# Mutating an antibody Fv against a bacterial DUF1902 protein

A glycine lay in a loop of the chosen site on this bacterial DUF1902 domain-containing protein, presenting backbone where other residues would present a side chain. The site also took in a leucine-bearing helix and strands carrying both acids and arginines. None of the binders described here was made or assayed, and all structures and effects on binding are predictions.

Target sequence: MSAMQKPLLIRVEWDEEAAVWSADSDDIPGLATEASTVDDLTDKLKQMIPELLVLNGIHLAGDIAYEILIRRFDSISAHAA

Starting Fv: VH: QVQLQQSGPELVRPGASVKMSCKASGYTFTRYDMHWVKQRPGQALEWIGMIKPENGSTTLNQKFRGKATLNVDKSSNTAYMQLSSLTSEDSAVYYCARGRPYIKYWGQGTTLTVSS VL: DIQMTQSPASLSASVGETVTITCRASENILYLLTWYQQKQGKSPQLLVYNADNLKEGVPSRFSGSGSGTQFSLKINSLQPEDFGGYFCQHYVKYPYTFGGGTKLEVK

Predicted structure:
């Protein structure tokens, strides 16, 4: 059984005003980016995460594990009778 | 649409304390940090600090430790800042602002006047 | 603390001109820099984030550039509504300090 490292948590939320997915992380100081699709967002994150970890002096051994948590708030109007 | 509605202007005497509010709407309050920023007339912006509404944890600029206290009320989607031991140097416009991590949306500002 | 040095402190220009405002950081901030516009008596508004990404709805005559310690905001073909204050801010580590500001005035 291989050792488990706690993944870096990336929080992703839909920005209704800008119509994009917005990403940030408490685990990666300075991380903020947006994209119109989650796939494009993930591509940006793969480039940004290593740079920000180095900038912040965070040293991780081996591959960098991260988890994307996606949340979209929405509501539906109740039908008035 | 994101809105940050700040409390009205304050006129106070030196040595007093003041508590100002910032009511958020149009987004999930606990998902973003609330920043506070000071701007004296004709001066640059100063970052006071920020609070994470989800757990109440705060980070203050060292310059404002002992001066500013940040709080939130999750039930009313409202952030608060208290300024203590007021002097004329505290006369300024104070902004709340939503950040993740950079500030994207600003409140309209609360003007504080400390008069002797 | 990371010191942000913004220049020029004030700048006079005419409608239609192109201007450039700069920010210098005292240490590497990668691309973690925002530009804000603040009109007289109003709260600031975001123009650019991550050094060169334009916020939705901001006119394309605005552009940001730079990385590391040297950054610029360029405004092509100035419009009457562009006159006012401009500030940079970094967000690499606390405190998130601002530049001293640039006042852009009509000539």
């Amino acid at each position: 059984m291989s050792a488990m490292q706690k993944p870096l948590l990336i929080r992703v939320e839909w920005d209704e005003e800008a119509a994009v997915w917005s990403a940030d992380s408490d685990d990666i100081p300075g991380l903020a980016t947006e994209a119109s699709t989650v796939d494009d967002l993930t591509d940006k994150l793969k480039q940004m995460i290593p740079e920000l970890l180095v900038l912040n002096g965070i040293h991780l051994a081996g591959d960098i594990a991260y988890e994307i948590l996606i949340r979209r708030f929405d509501s539906i109007s109740a039908h008035a009778a | 649409q994101v809105q940050l509605q700040q409390s009205g202007p304050e006129l106070v005497r030196p040595g007093a304390s003041v508590k100002m509010s910032c009511k958020a709407s149009g987004y999930t309050f606990t998902r973003y940090d609330m920043h506070w920023v000071k701007q004296r007339p004709g001066q640059a912006l100063e970052w006071i600090g920020m609070i994470k509404p989800e757990n109440g944890s705060t980070t203050l600029n060292q310059k404002f430790r002992g001066k500013a206290t940040l709080n939130v009320d999750k039930s009313s989607n409202t952030a608060y800042m208290q300024l203590s031991s007021l002097t004329s140097e505290d006369s300024a416009v104070y902004y709340c602002a939503r950040g993740r991590p950079y500030i994207k949306y600003w409140g309209q500002g609360t003007t504080l006047t400390v008069s002797s | 603390d990371i010191q942000m040095t913004q220049s020029p402190a004030s700048l006079s220009a005419s409608v239609g001109e192109t201007v450039t405002i700069t920010c210098r950081a005292s240490e590497n901030i990668l691309y973690l820099l925002t530009w804000y516009q603040q009109k007289q008596g109003k709260s600031p508004q975001l123009l650019v984030y991550n050094a060169d990404n334009l916020k939705e709805g901001v006119p394309s005559r605005f552009s940001g550039s730079g990385s590391g310690t040297q950054f610029s905001l360029k405004i092509n073909s100035l419009q009457p509504e562009d006159f006012g204050g401009y500030f940079c801010q970094h967000y690499v580590k606390y405190p998130y300090t601002f530049g001293g500001g640039t006042k852009l005035e009509v000539k």

Binder residues are marked HC (heavy chain) or LC (light chain) and numbered sequentially along each chain, not by an antibody scheme. Initially, the heavy chain met mainly the target's charged residues, while the light chain lay against its helix and the loop around G30. Each variant was built on, and compared with, the current lead, meaning the best design up to that point.

## LC Y31→N

This mutation was predicted to tighten binding, and the variant became the current lead. In CDR-L1, the tyrosine had packed against target M48 and hydrogen-bonded to target E51, whereas asparagine only grazed M48. The pose shifted: LC L30 reached target L52, LC N53 bonded to target E34, and the LC V92 backbone bonded to target N56, although LC E56 left target A18. Removing the bulky ring may have let the Fv settle better against the helix.

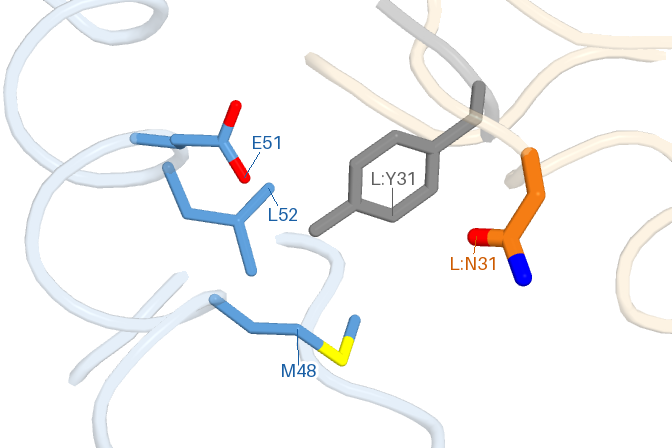
LC Y31→N near target M48, E51 and L52, with the old side chain gray, the new one orange and target residues blue. Here and below, any dashes link polar atoms that lie close in one sampled model; the description keeps to bonds found in a majority of the models.

## HC Y32→I + LC E56→K

Affinity was expected to stay about the same, and neither mutation was kept. HC position 32, in CDR-H1, traded a marginal contact with target E13 for one with target R11. In CDR-L2, lysine preserved the glutamate's packing on target E17 and added a hydrogen bond to its backbone, but formed no salt bridge. Added contacts from HC R31 and HC R100 brought no evident benefit.

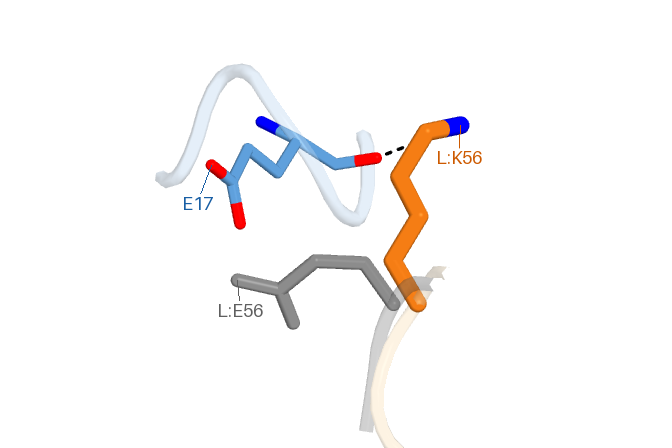
LC E56→K beside target E17.

## HC E54→D + HC R100→D + LC L30→N

The variant underperformed badly in silico, and no reliable complex emerged. HC R100, in CDR-H3, had formed a salt bridge with target D24, so aspartate there would face a like charge. LC L30 had packed against target E51, L52 and L55, a largely nonpolar patch ill suited to asparagine. HC position 54 remained acidic near target D26. Either of the more drastic substitutions could explain the result.

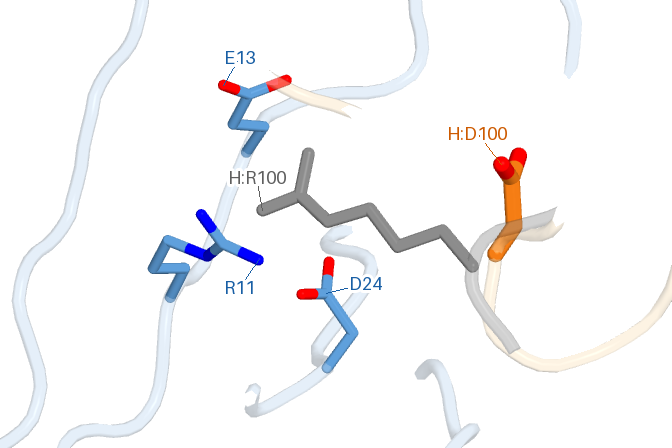
HC R100→D laid onto the earlier design's pose, with target R11, E13 and D24.

## LC L32→V + LC Y91→P

Weaker binding was predicted for this pair. LC L32 had rested on target G30 and L52, which the shorter valine scarcely reached. Proline in CDR-L3 made only faint contact with G30, and the neighboring LC V92 lost its backbone bond to target N56. Proline may have constrained the loop unfavorably, though its effect was not separated from the lost packing.

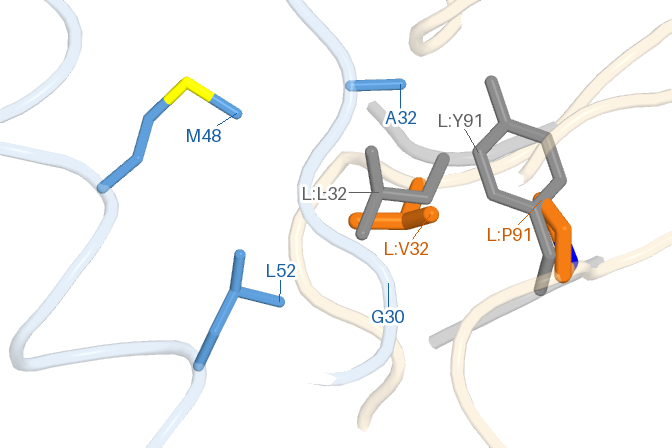
LC L32→V + LC Y91→P with target G30, A32, M48 and L52.

## HC R31→M + LC L30→R

These mutations were expected to reduce affinity sharply, and the Fv could not be placed with confidence. Methionine in CDR-H1 removed a positive charge near target R11 and R71, but also the means of pairing with target E13. Arginine at LC position 30 put a charge where leucine had met the helix leucines, plausibly the larger cost.

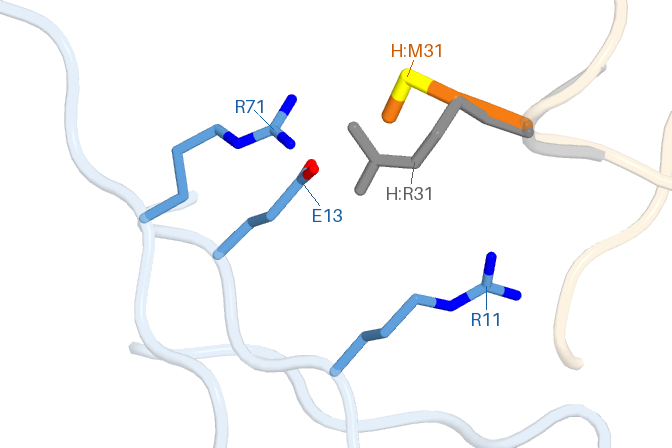
HC R31→M laid onto the earlier design's pose, with target R11, E13 and R71.

## HC Y32→H + LC L30→F + LC L32→N + LC Y49→E

The combination was expected to hurt. LC F30 retained target E51 and L52 but lost L55, and LC N32 exchanged nonpolar packing for a hydrogen bond to the target G30 backbone. The framework residue LC Y49 had packed on and bonded to target E34; glutamate, perhaps repelled, made no lasting contact. HC H32 made none either. The new backbone bond apparently could not offset the losses.

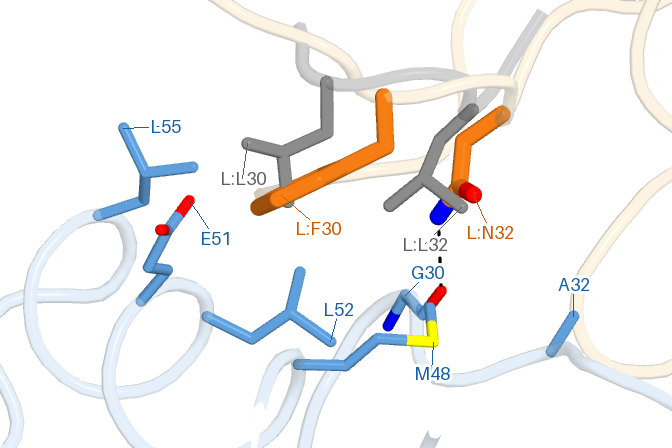
LC L30→F + LC L32→N with target G30, A32, M48, E51, L52 and L55.

## HC Y32→F + LC L32→Y + LC N50→D

This variant was predicted to bind far more weakly and had no dependable pose. Tyrosine may have been too large for the space LC L32 occupied against target G30 and L52. Aspartate at LC position 50, where asparagine had brushed target A32 and T33, would bring negative charge toward an already acidic surface. HC Y32 had only skimmed target E13, making its hydroxyl a less likely cause.

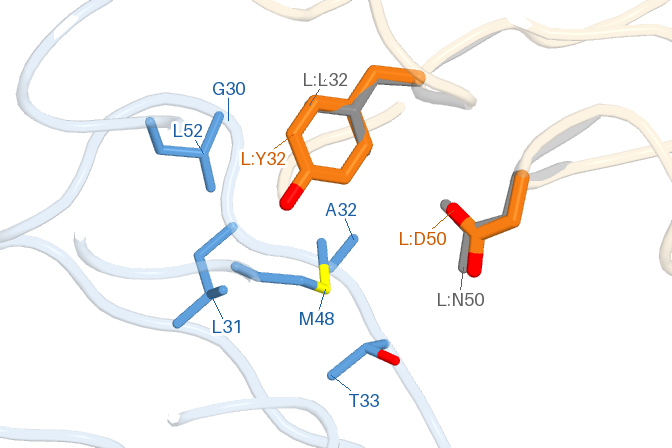
LC L32→Y + LC N50→D laid onto the earlier design's pose, with target G30, L31, A32, T33, M48 and L52.

## HC R31→K + HC R100→Q + LC E56→Y

A large loss of affinity was predicted, again without a trustworthy binding mode. HC K31 conserved the charge that had paired with target E13, but neutral HC Q100 could not reproduce the salt bridge to target D24. LC E56 had merely packed on target E17. The lost CDR-H3 charge was a reasonable suspect, though it was not isolated.

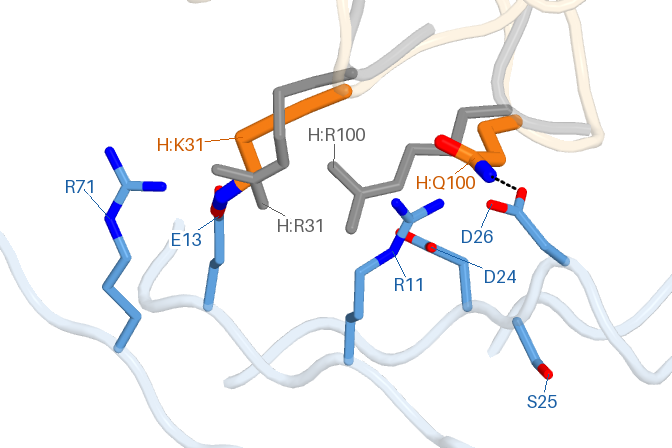
HC R100→Q + HC R31→K with target R11, E13, D24, S25, D26 and R71.

## LC Y96→W

Tryptophan underperformed tyrosine in silico. The original CDR-L3 side chain lightly touched target G30, and its replacement held no steady contact. HC P101 lost its packing on target G30 and L31, and LC V92 left target L55, although HC E54 gained a salt bridge to target R11. The larger ring probably disturbed the way neighboring loops sat on the target.

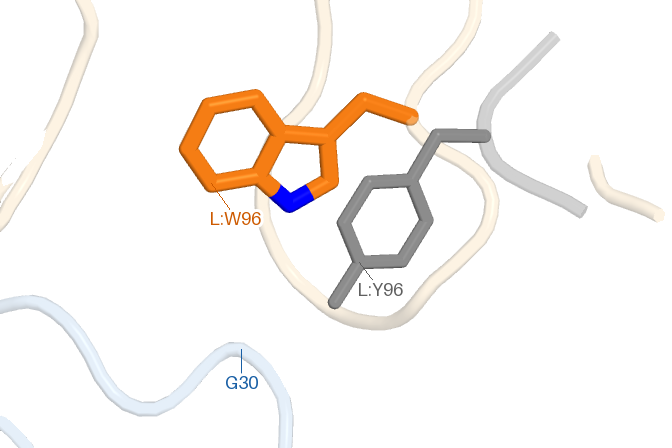
LC Y96→W near target G30.

## LC N53→R + LC K55→R + LC Y91→S

These mutations were expected to enhance affinity, and all were carried forward. In CDR-L2, LC R53 turned a hydrogen bond with target E34 into a salt bridge, despite the nearby target K44. LC R55, like the lysine before it, had no stable partner, and LC S91 only grazed target G30. Elsewhere, HC R100 paired with target D26 and LC L32 packed on target A32, while HC P101 left target G30 and L31. Better charge matching at E34 was a plausible contributor.

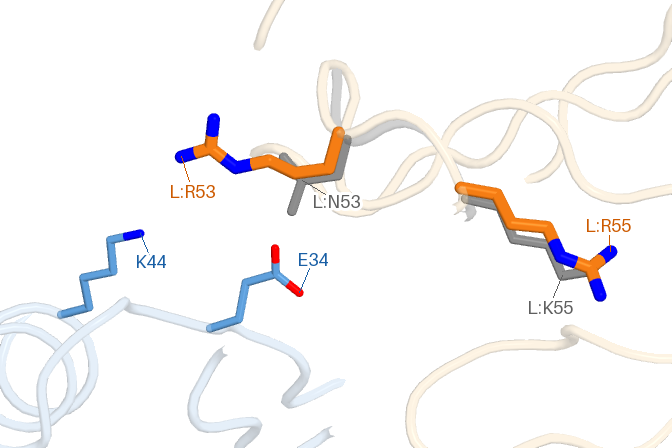
LC N53→R + LC K55→R with target E34 and K44.

## HC R31→D + HC G99→K

The resulting Fv outperformed the current lead in silico and replaced it. HC R31 had paired with target E13 at the price of lying near target R11 and R71. Aspartate gave up that pairing and formed a salt bridge with R71, turning a likely repulsion into an attraction. HC K99 made no persistent contact, but an indirect effect on CDR-H3 remained possible: HC P101 gained packing on target S22, and HC Y102 on target A32. LC N50 also bonded to the A32 backbone.

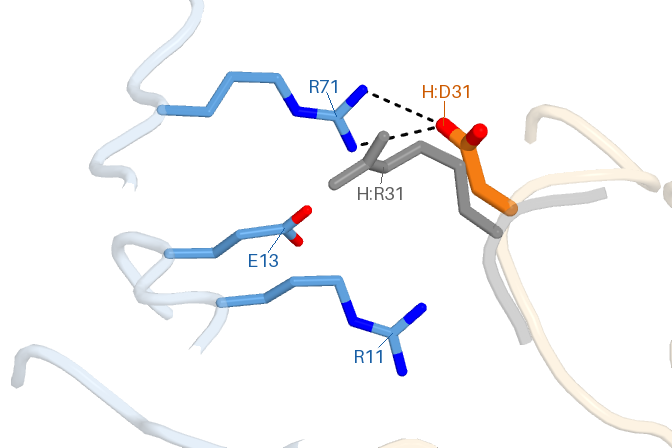
HC R31→D with target R11, E13 and R71.

## HC D33→N + HC N55→S + HC S57→D

Predicted binding was essentially unchanged, so the current lead stood. In CDR-H1, HC D33 had faced the like charge of target D26, and asparagine hydrogen-bonded to it instead. The CDR-H2 positions had no steady target contact before or after. HC Y32 gained a bond to target E13, but HC K104 lost its salt bridge to target E17, possibly cancelling the gains.

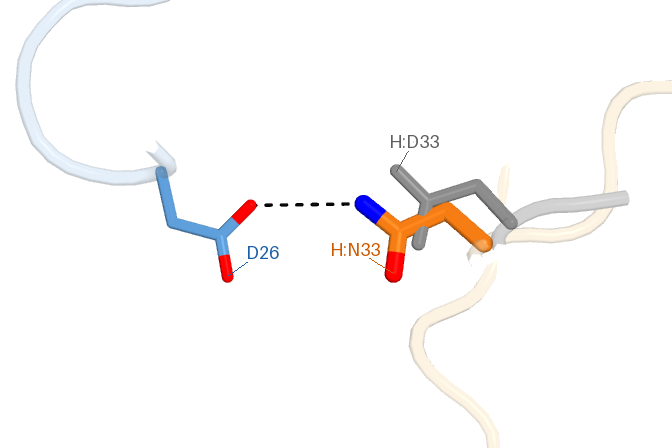
HC D33→N beside target D26.

## HC Y102→K + LC N50→F + LC R53→Y + LC S91→T

This set was expected to hurt severely, and it yielded no credible pose. HC Y102 had packed on target A32 and bonded to the target T33 backbone, while LC N50 had bonded to the A32 backbone, which a phenylalanine side chain cannot do. LC Y53 removed a positive charge near target E34, and LC T91 added bulk near target G30. Disruption along this stretch of the target seemed likely, but no single mutation could be blamed.

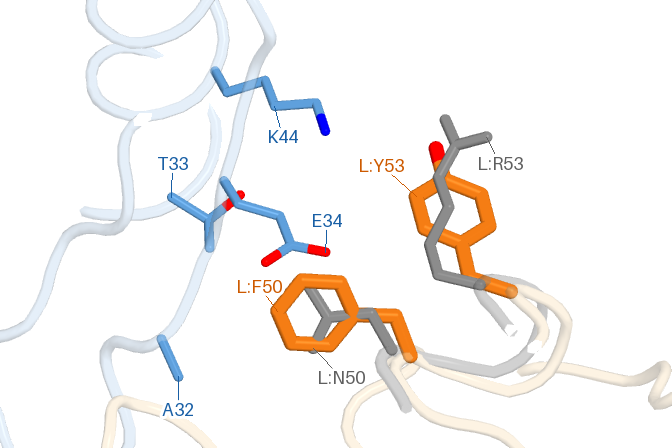
LC N50→F + LC R53→Y with target A32, T33, E34 and K44.

## HC D33→N + LC L32→V

The pair was predicted to bind more weakly than the current lead. HC N33 again bonded to target D26, but LC V32 gave up the leucine's packing on target A32 and only grazed G30. LC Y49 also lost its hydrogen bond to target E34. In this setting, the light-chain losses apparently outweighed the relief of repulsion.

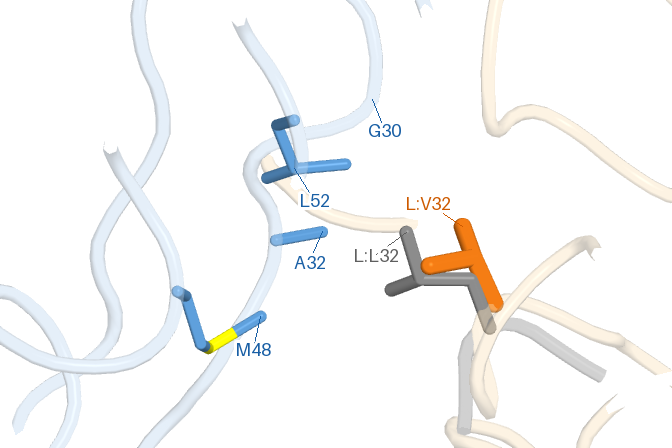
LC L32→V with target G30, A32, M48 and L52.

## HC D33→N + LC L32→V + LC Y49→T + LC K93→R

Tighter binding was predicted, and this variant became the current lead. HC N33 bonded to target D26, LC V32 lightly touched target G30 and L52, and LC T49 abandoned the tyrosine's contacts with target E34. In CDR-L3, LC R93 hydrogen-bonded to the backbone of target L55, which lysine had scarcely reached. HC Y32 gained bonds to target E13 and R71, while HC K104 and LC R55 lost salt bridges to target D15 and E17, respectively.

Because HC D33→N + LC L32→V had underperformed alone, the reversal depended on LC Y49→T, LC K93→R or both. The new arginine bond offered one explanation; the contacts suggested no direct benefit from threonine.

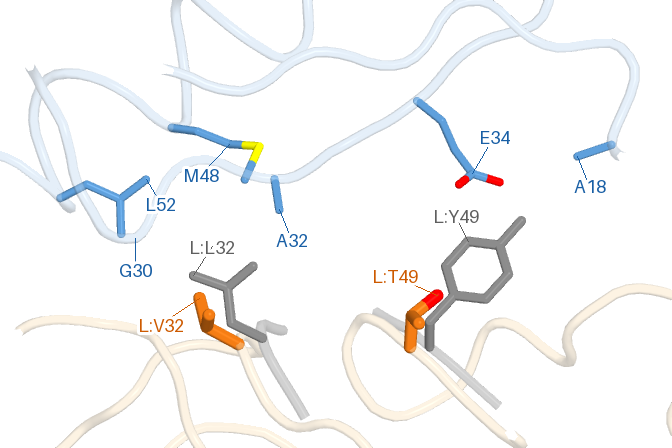
LC L32→V + LC Y49→T with target A18, G30, A32, E34, M48 and L52.

## HC Y32→L + HC R100→N + LC N28→G + LC R53→K

Affinity was expected to fall. HC L32 lost the tyrosine's hydrogen bonds to target E13 and R71, and HC N100 offered only a hydrogen bond to E13 in place of salt bridges to target E13 and D24. LC K53 hardly reached target E34, suggesting that arginine's shape mattered as well as its charge. LC position 28 stayed marginal to target L55.

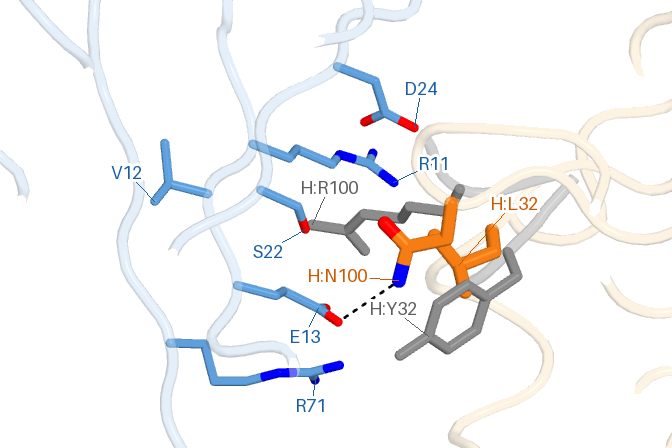
HC R100→N + HC Y32→L with target R11, V12, E13, S22, D24 and R71.

## LC V92→P

Proline was predicted to weaken binding. It preserved the packing on target L55 and the backbone bond to target N56, but lost the valine's backbone-to-backbone hydrogen bond with target G30. Proline has no amide hydrogen to donate, which probably explains that loss. The salt bridge from HC E54 to target R11 also disappeared.

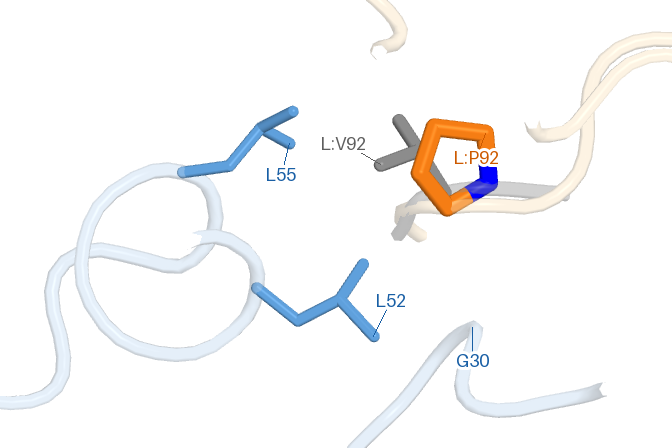
LC V92→P with target G30, L52 and L55.

## HC R100→Q + HC Y102→I

This variant underperformed by a wide margin in silico. HC Q100 made only slight contact with target E13 and D24, where arginine had formed salt bridges. HC I102 barely met target A32 and could not replace the tyrosine's hydrogen bond to target E34. Together, the mutations appeared to remove much of the hold CDR-H3 had on the target.

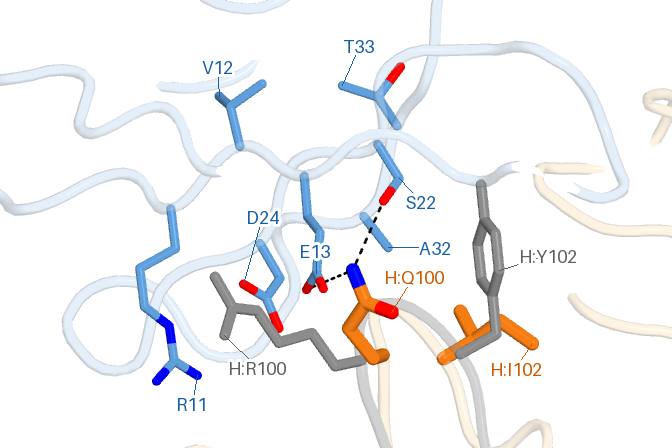
HC R100→Q + HC Y102→I with target R11, V12, E13, S22, D24, A32 and T33.

## The final design

The best design was the variant made by HC D33→N + LC L32→V + LC Y49→T + LC K93→R, which also inherited HC R31→D + HC G99→K + LC Y31→N + LC N53→R + LC K55→R + LC Y91→S. It was predicted to bind far more tightly than the starting Fv, with a confidently modelled interface.

Final Fv: VH: QVQLQQSGPELVRPGASVKMSCKASGYTFTDYNMHWVKQRPGQALEWIGMIKPENGSTTLNQKFRGKATLNVDKSSNTAYMQLSSLTSEDSAVYYCARKRPYIKYWGQGTTLTVSS VL: DIQMTQSPASLSASVGETVTITCRASENILNVLTWYQQKQGKSPQLLVTNADRLREGVPSRFSGSGSGTQFSLKINSLQPEDFGGYFCQHSVRYPYTFGGGTKLEVK

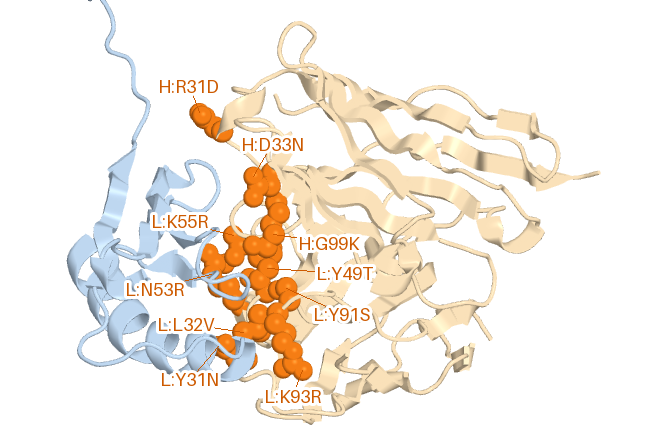
The whole final complex, with the target pale blue, the binder pale orange and side chains that differ from the start as orange spheres.

## What the predictions favored

On the charged surface, the predictions favored matching each local charge. HC R100 paired with target E13 and D24, HC K52 with D26, HC K104 with E17, LC R53 with E34, and LC R55 with D15 and E34. The target's arginines suited acids, with HC D31 at R71 and HC E54 at R11. Tyrosines at HC positions 32 and 102 combined packing with hydrogen bonding.

At the helix, they favored aliphatic side chains, LC L30 and LC V92, against the target's leucines, with a small residue at LC position 31. The target backbone was engaged by LC N50 at A32, LC R93 at L55 and the LC V92 main chain at G30.

The clearest things to avoid, each tested alone, were proline at LC position 92 and tryptophan at LC position 96. Every variant that replaced HC R100, HC Y102, LC L30 or LC N50 also fared worse in silico, though always alongside other mutations. Shortening LC L32 was favored only in one combination, so its value appeared to depend on the accompanying changes.